Antibody variants against the bacterial ribonuclease VapC

We start with an antibody Fv whose heavy-chain and light-chain loops rest against a largely helical face of the bacterial ribonuclease VapC. Every structure and outcome here is predicted by computer rather than measured at the bench.

Our target: MIVVVDASVALKWFLRWHPEEADADAAAAILEAVGDGRLQMLQPPHFIAEVAAVLTRVKPDGALQDLDDLGQVDWTVAESSAIYAQAATLAIRLRHHLFDTLYHATSLSTPGAMLVTADDAYFDKAVPEGRIVRLADFALTTE

Our starting design: VH: QVQLVQSGAEVKKPGASVKVSCKAFGYTFTYNRIHWVRQAPGQGLEWVGWISINKGNTNYAQKFQGRVTMTRDTSISTAYMELSRLRSDDTAVYYCARKALPAPGLDIWGQGTMVTVSS VL: DIQMTQSPSSVSASVGDRVTIACRASESVYERLNWYQQRPGKAPQLLIYAADNLESGVPSRFSGSGSGTDFTLTINSLQPEDFATYYCQQSSSQRLTFGGGTKLEIK

In silico complex, binder last:
């Protein structure tokens, strides 16, 4: 299965909070599934930069270690004029900023791909467009 | 079951080198670092360094810079630590241990390899 | 490198006792502190990661607390299998460091 994860999901790998571990566990399960081949990650090219922008602000002393850990994960980068056009169409129609709609457009560009997000505000706007699921609702086949 | 299995005990003379292997079983050898930690008899744990399995890059404790080399062979799910110019205070049990995302700890440890350096 | 100081270096206790072990970092490690148990002749085992999260299969009598520079491991109602050496370890830096260890002995 192909997944796109946005920064809201990836940040749960590095920003650990009590007592909300259930969503953190779901995010961790995605990494395990990528590592064992059950999932393939597909990402827009700005993914690392968005994660880094948050980590350098909220945990500057630990950010470099976290970015090094993120760099161990493999994913396919998808970039095309068609993806940018679709992201812009979503941004205009949903009145939402482009860097978030780029993740969704990336999932829409690839048959069978699904955006997994912890951003409820975007999810609520974007659910009719398809290919999007809340992290809390994301279910993995255990095979 | 997930495990790390290390090569057998070694006896070496001062000035020699030793290479310890660490083979992974029951799990895909991806998205982790293999850390090496040693323990001299009756002493505490001392971190030696890590190797990234995917990228092959390394980080070594300052006291081992220039004497330690860590490598891996992903085709056989094996990491290696080589320590050169051995001296008597390198006598220790050498452990390999896995650190996998997202957990920040060393969750799977090898059984240890005793390296004895004596004349 | 970040220095990790454990105290006490050893403690004697009886089954059923509550034991607390302290760990101090020379600079902030945030929540990136782990605890390990090592039984004699065995490899260390992860007990607690990220200050206060129990590793899978670890009994609930173990707990961790703290952030920044000061951390504690607590064992409630000590059991015979808990007599071991305990190590803290920071993972805030790419270069990991361990505390000196705390040996827990039966009284």
């Amino acid at each position: 299965m192909i997944v796109v994860v946005d920064a809201s999901v990836a940040l749960k790998w590095f920003l650990r909070w009590h007592p909300e571990e259930a969503d953190a566990d779901a995010a961790a399960a995605i990494l395990e599934a990528v590592g064992d081949g059950r999932l393939q990650m597909l990402q827009p090219p700005h993914f690392i930069a968005e994660v880094a922008a948050v980590l350098t602000r909220v945990k500057p002393d630990g950010a470099l270690q976290d970015l090094d850990d993120l760099g161990q994960v493999d994913w396919t980068v998808a970039e095309s004029s068609a993806i940018y056009a679709q992201a812009a169409t979503l941004a205009i129609r949903l009145r939402h900023h482009l860097f978030d709609t780029l993740y969704h457009a990336t999932s829409l560009s690839t048959p069978g791909a699904m955006l997994v997000t912890a951003d409820d505000a975007y999810f609520d706007k974007a659910v009719p467009e398809g290919r999007i699921v809340r992290l809390a609702d994301f279910a993995l086949t255990t095979e | 079951q997930v495990q790390l299995v290390q090569s057998g005990a070694e006896v070496k003379k001062p000035g020699a080198s030793v290479k310890v292997s660490c083979k992974a079983f029951g799990y895909t050898f991806t998205y982790n670092r293999i850390h090496w930690v040693r323990q001299a008899p009756g002493q505490g744990l001392e971190w030696v360094g890590w190797i990234s399995i995917n990228k092959g890059n390394t980080n070594y404790a300052q006291k081992f810079q220039g004497r330690v080399t860590m490598t891996r062979d992903t085709s056989i799910s094996t990491a290696y630590m080589e320590l050169s110019r051995l001296r008597s205070d390198d006598t220790a049990v050498y452990y390999c241990a896995r650190k996998a995302l997202p957990a920040p700890g060393l969750d799977i440890w090898g059984q240890g390899t005793m390296v004895t350096v004596s004349s | 490198d970040i220095q990790m100081t454990q105290s006490p270096s050893s403690v004697s206790a009886s089954v059923g006792d509550r034991v607390t072990i302290a760990c101090r970092a020379s600079e902030s490690v945030y929540e990136r502190l782990n605890w390990y148990q090592q039984r004699p002749g065995k490899a260390p085992q992860l007990l607690i990661y990220a200050a206060d999260n129990l590793e899978s299969g670890v009994p609930s009598r173990f707990s961790g607390s703290g952030s920044g520079t000061d951390f504690t491991l607590t064992i409630n109602s000590l059991q015979p299998e808990d007599f071991a050496t305990y190590y803290c370890q920071q993972s805030s830096s790419q270069r990991l460091t361990f505390g000196g260890g705390t040996k827990l002995e039966i009284k």

Numbering runs sequentially along each chain. Heavy-chain Arg33 and Lys99 form salt bridges in the acidic patch of target Asp68 and Asp69. Heavy-chain Tyr31 lies across target Val34 and Val73, heavy-chain Pro102 meets target Ala28, and light-chain Arg32 pairs with target Asp66. Each step is compared with the baseline, the best design so far.

We begin with heavy-chain p.Arg33Lys and p.Pro102Phe, a pair computed to be strongly favorable. Lys33 keeps the salt bridges. In CDR-H3, Phe102 trades proline's contact with target Ala28 for target Trp13, Phe14, Leu31, Leu70 and Val73, and its backbone hydrogen-bonds to target Asp69. Filling this hydrophobic pocket plausibly helps, though neither mutation is tested alone. Both enter the baseline.

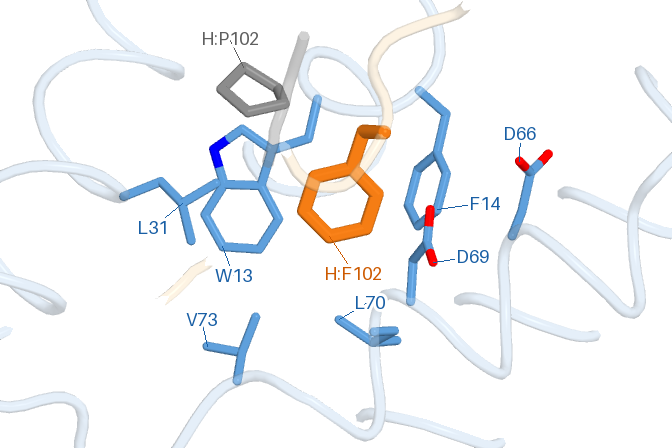
Heavy-chain p.Pro102Phe, with the old side chain gray, the new one orange, and target residues including Trp13, Phe14 and Leu31 blue. Throughout, dashed lines are the polar contacts of just the one model drawn; the text follows the consensus of the predictions, so the two can differ.

Next come heavy-chain p.Tyr31Phe and p.Phe102Tyr, and the result is computed to be unfavorable. Phe31 keeps its packing but loses tyrosine's hydrogen bond to the target Asp74 backbone. Tyr102 leaves target Trp13 and Phe14 and hydrogen-bonds to target Glu32, perhaps because the pocket accommodates a hydroxyl poorly.

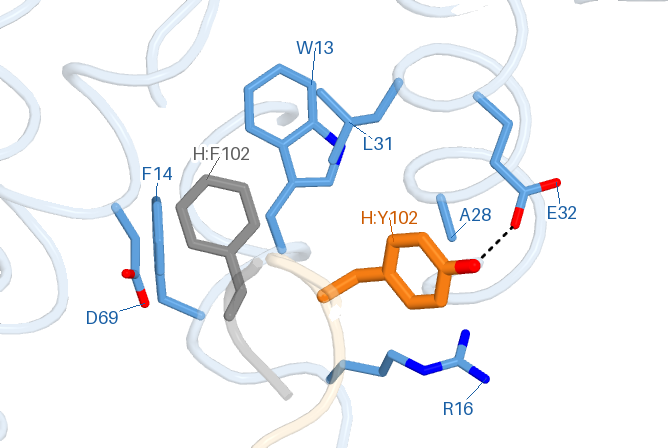
Heavy-chain p.Phe102Tyr with target Trp13, Phe14, Arg16 and Glu32.

Combining heavy-chain p.Tyr31Leu with p.Asn54Arg is computed to be unfavorable. The leucine no longer reaches target Val34 or Gln72 through Asp74. In CDR-H2, Arg54 gains a salt bridge to target Asp74 but gives up asparagine's bond to the target Gln72 backbone. The new charge pair apparently cannot cover these losses.

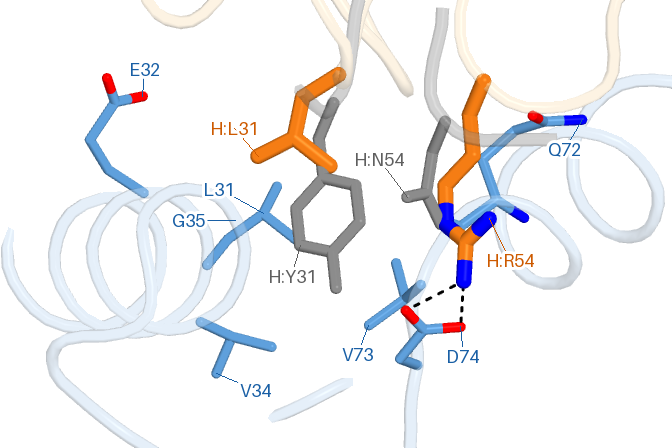
Heavy-chain p.Tyr31Leu and p.Asn54Arg with target Val34, Gln72 and Asp74.

Now take heavy-chain p.Tyr31Phe and p.Phe102Pro with light-chain p.Glu31Asp. This step is computed to be strongly unfavorable. Proline loses target Phe14, Asp69, Leu70 and Val73, probably leaving the pocket underfilled, and heavy-chain Phe31 again lacks the bond to target Asp74. Light-chain Asp31 only grazes target Arg16.

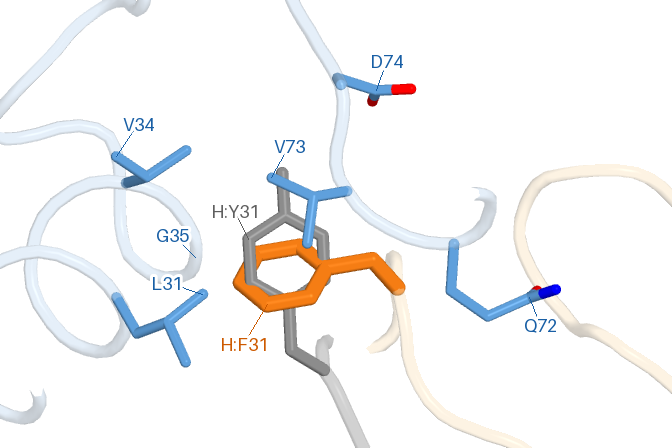
Heavy-chain p.Tyr31Phe with target Val34, Gly35 and Asp74.

Heavy-chain p.Lys33Val and p.Phe102Asn, joined by light-chain p.Asn53Phe, are computed to be strongly unfavorable. The antibody cannot be placed reliably, so we have no new contacts to read. Chemically, valine cannot replace lysine's salt bridges, and polar asparagine seems ill suited to a hydrophobic pocket.

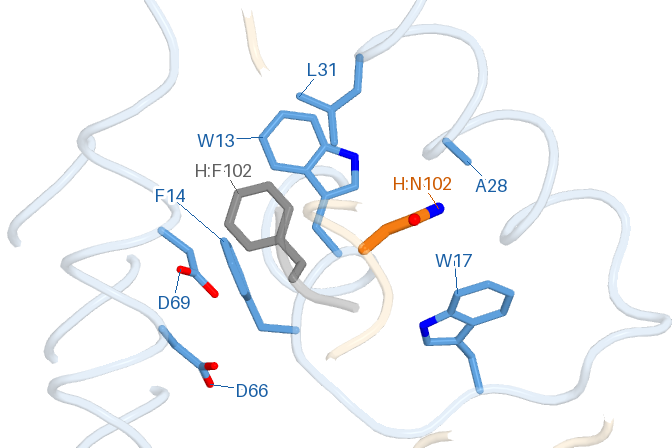
Heavy-chain p.Phe102Asn with target Trp13, Phe14 and Leu31.

With heavy-chain p.Asn54His, p.Leu101Gln and p.Phe102Met, the outcome is computed to be strongly unfavorable. His54 still bonds to target Asp74 but releases the Gln72 backbone, and Gln101 loses leucine's packing against target Asp69 and Gln72. Met102 reaches most of the pocket, yet lacks the backbone bond to target Asp69. Any of these losses could contribute.

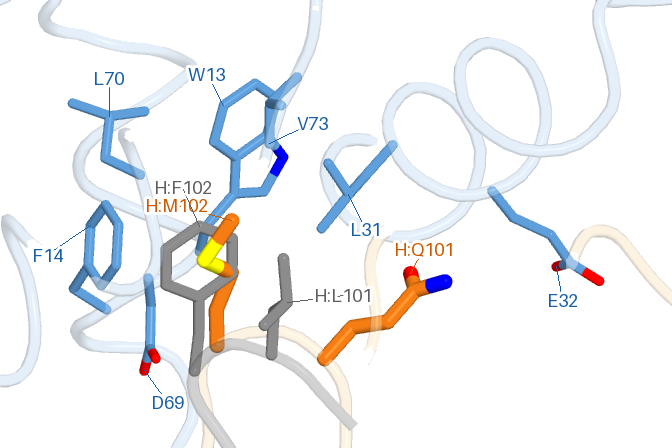
Heavy-chain p.Phe102Met and p.Leu101Gln with target Trp13, Phe14, Leu31 and Asp69.

The next step, heavy-chain p.Asn57Ser and p.Pro104Leu plus light-chain p.Asn53Val, is computed to be unfavorable. The shorter Ser57 drops a hydrogen bond to target Gln72. Leu104 only brushes target Trp17, against which proline rests, and light-chain Val53 loses an already faint contact there. These peripheral contacts may matter collectively.

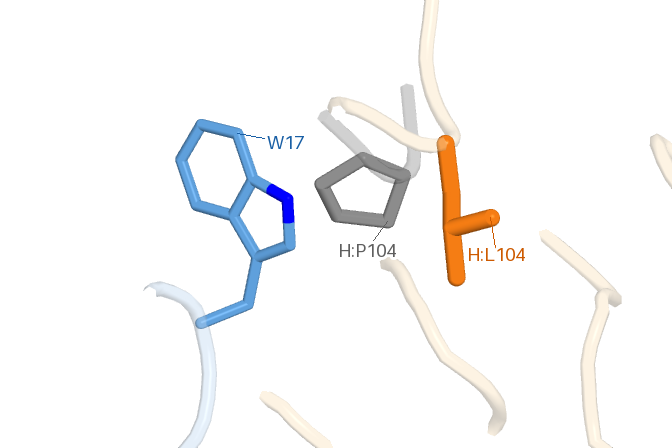
Heavy-chain p.Pro104Leu with target Trp17.

We turn to heavy-chain p.Lys99Arg with light-chain p.Arg32Tyr and p.Ser92Tyr, a set computed to be favorable. Heavy-chain Arg99 turns a marginal contact into a salt bridge with target Asp69. Light-chain Tyr32 lies against target Asp61 and Gly62, giving up the salt bridge to target Asp66 but removing a positive charge near target Lys59. Light-chain Tyr92 rests against target Gln65 and bonds to it through the backbone. Less repulsion and closer packing may both help, and all three mutations join the baseline.

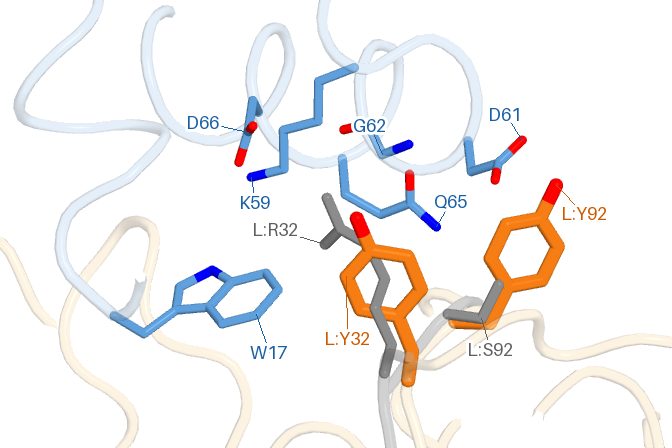
Light-chain p.Arg32Tyr and p.Ser92Tyr with target Lys59, Asp61, Gly62 and Gln65.

Pairing heavy-chain p.Asn54Arg with light-chain p.Tyr49Val is computed to be strongly unfavorable. Arg54 again exchanges the target Gln72 backbone bond for a salt bridge to target Asp74. In the light-chain framework, the small Val49 loses tyrosine's contact with target Trp17, which suggests that packing outside the loops may count too.

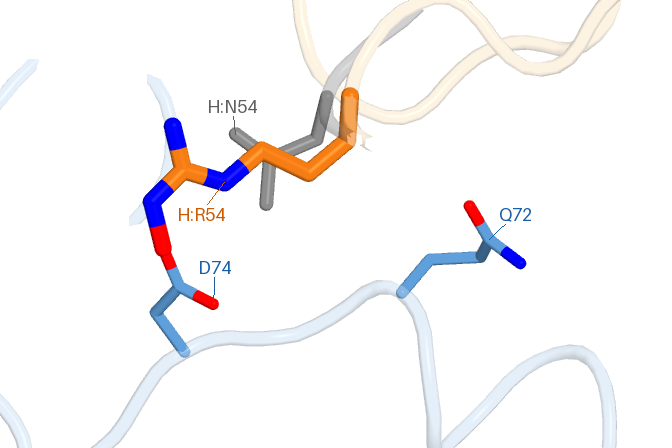
Heavy-chain p.Asn54Arg with target Gln72 and Asp74.

Next come heavy-chain p.Lys33Arg and p.Ala100Leu, together computed to be favorable. Arginine, the starting residue, keeps the bridges to target Asp68 and Asp69, while Leu100, like alanine, scarcely reaches target Arg16. Those contacts do not explain the gain. Elsewhere, heavy-chain Tyr31 adds a hydrogen bond to target Asp74, and heavy-chain Asn57 replaces Ser52 in bonding to target Gln72. Both mutations are carried forward.

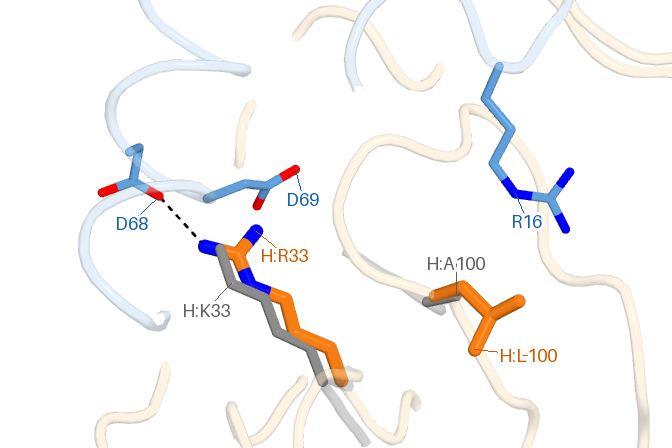
Heavy-chain p.Lys33Arg and p.Ala100Leu with target Arg16, Asp68 and Asp69.

Heavy-chain p.Phe102Pro with light-chain p.Tyr32Arg is computed to be strongly unfavorable. Proline loses target Leu31, Asp66 and Leu70 and, having no amide hydrogen, cannot donate a backbone bond to target Asp69. Light-chain Arg32 regains the bridge to target Asp66, but loses target Trp17 and again sits near the like charge of target Lys59.

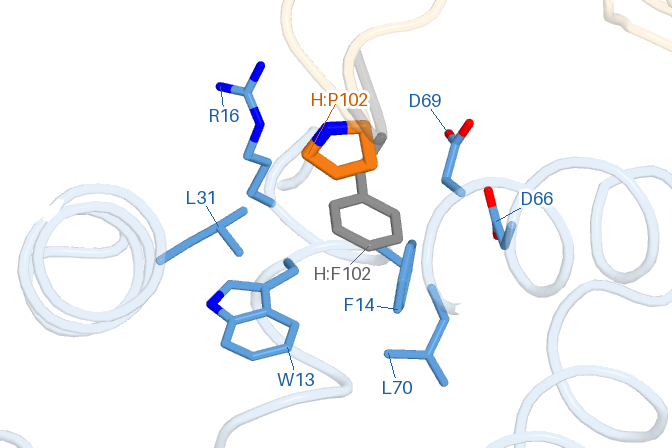
Heavy-chain p.Phe102Pro with target Trp13, Phe14, Asp69 and Leu70.

Consider heavy-chain p.Leu101Phe and p.Phe102Ile with light-chain p.Ser91Ile. The combination is computed to be unfavorable. Phe101 and Ile91 keep their predecessors' contacts. Ile102 retains target Trp13 but leaves the rest of the pocket for target Arg16 and Ala28, hinting that shape matters as well as hydrophobicity.

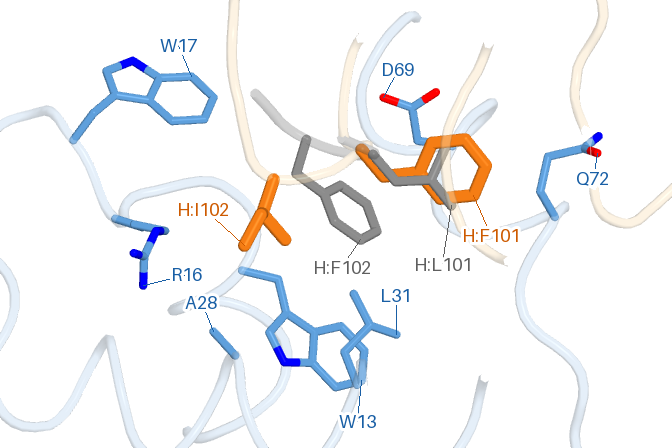
Heavy-chain p.Phe102Ile and p.Leu101Phe with target Trp13, Arg16, Ala28 and Gln72.

For heavy-chain p.Phe102Leu with light-chain p.Tyr30Phe and p.Glu31Asp, the result is computed to be strongly unfavorable. Leu102 loses target Leu31, Asp66 and Leu70, and heavy-chain Arg33 loses its bridge to target Asp69. Light-chain Phe30 stays against target Asp61, while the shorter Asp31 avoids that residue's like charge, apparently too little relief to compensate.

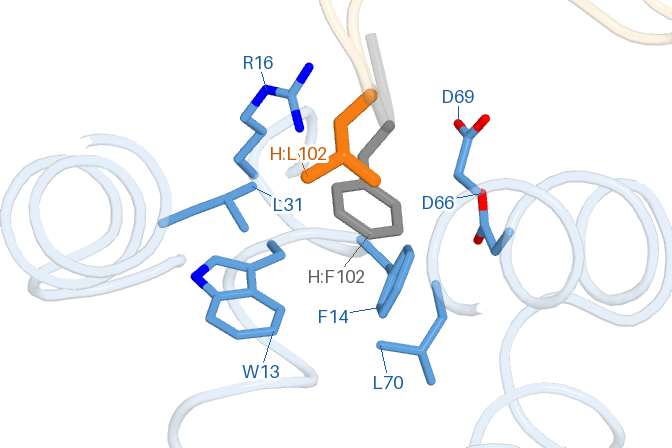
Heavy-chain p.Phe102Leu with target Trp13, Phe14, Leu31 and Leu70.

Heavy-chain p.Thr30Asp and p.Asn54His together are computed to be unfavorable. Asp30 still touches target Gly35 but loses threonine's hydrogen bond to its backbone. His54 keeps target Asp74 but loses the Gln72 backbone bond. Heavy-chain Tyr31 also sheds contacts, so this polar network seems easily disturbed.

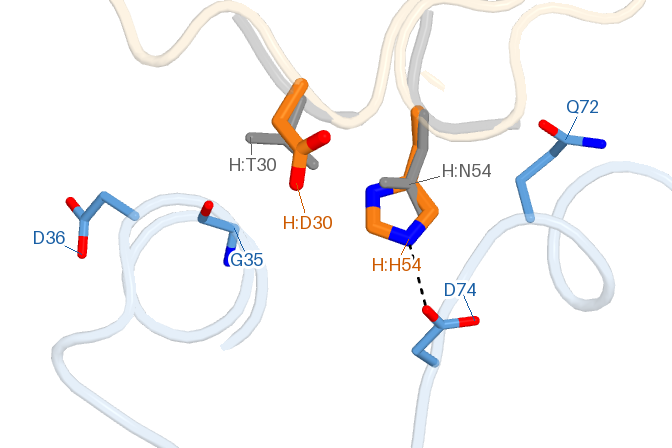
Heavy-chain p.Asn54His and p.Thr30Asp with target Gly35, Gln72 and Asp74.

The best design overall is the baseline from the tenth step, computed to be strongly favorable relative to the start, with a confidently predicted interface. It carries heavy-chain p.Lys99Arg, p.Ala100Leu and p.Pro102Phe and light-chain p.Arg32Tyr and p.Ser92Tyr, with heavy-chain position 33 back at arginine.

Its sequence: VH: QVQLVQSGAEVKKPGASVKVSCKAFGYTFTYNRIHWVRQAPGQGLEWVGWISINKGNTNYAQKFQGRVTMTRDTSISTAYMELSRLRSDDTAVYYCARRLLFAPGLDIWGQGTMVTVSS VL: DIQMTQSPSSVSASVGDRVTIACRASESVYEYLNWYQQRPGKAPQLLIYAADNLESGVPSRFSGSGSGTDFTLTINSLQPEDFATYYCQQSYSQRLTFGGGTKLEIK

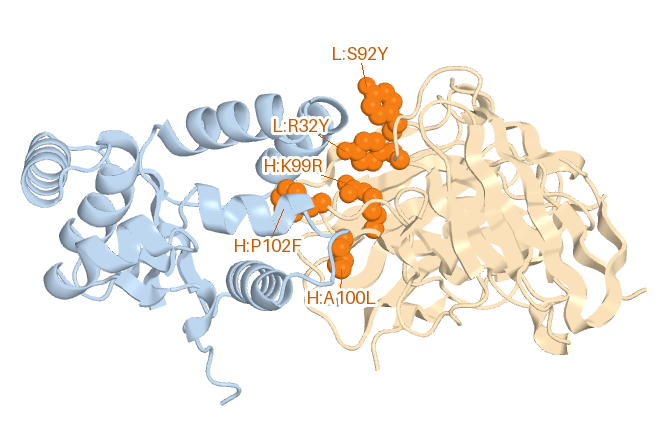
The whole final complex, with the target pale blue, the antibody pale orange, and side chains that differ from the start as orange spheres.

So what does VapC want from a binder? Because mutations always come in groups, our answer is an inference. The predictions favor phenylalanine at heavy-chain 102, filling the pocket of target Trp13, Phe14, Leu31 and Leu70. They favor positive side chains at heavy-chain 33 and 99, facing the acidic patch. Along target Gly35 and Gln72 to Asp74, they favor the ring and hydroxyl of heavy-chain Tyr31 and the compact hydrogen-bonding groups of heavy-chain Thr30, Asn54 and Asn57. Tyrosines at light-chain 32, 49 and 92 suit the surface around target Gly62, Trp17 and Gln65.

The predictions disfavor designs that replace heavy-chain Phe102, even with tyrosine or another hydrophobic residue, or put arginine or histidine at heavy-chain 54. They also lean against giving up contact with target Trp17 and against placing a positive charge beside target Lys59.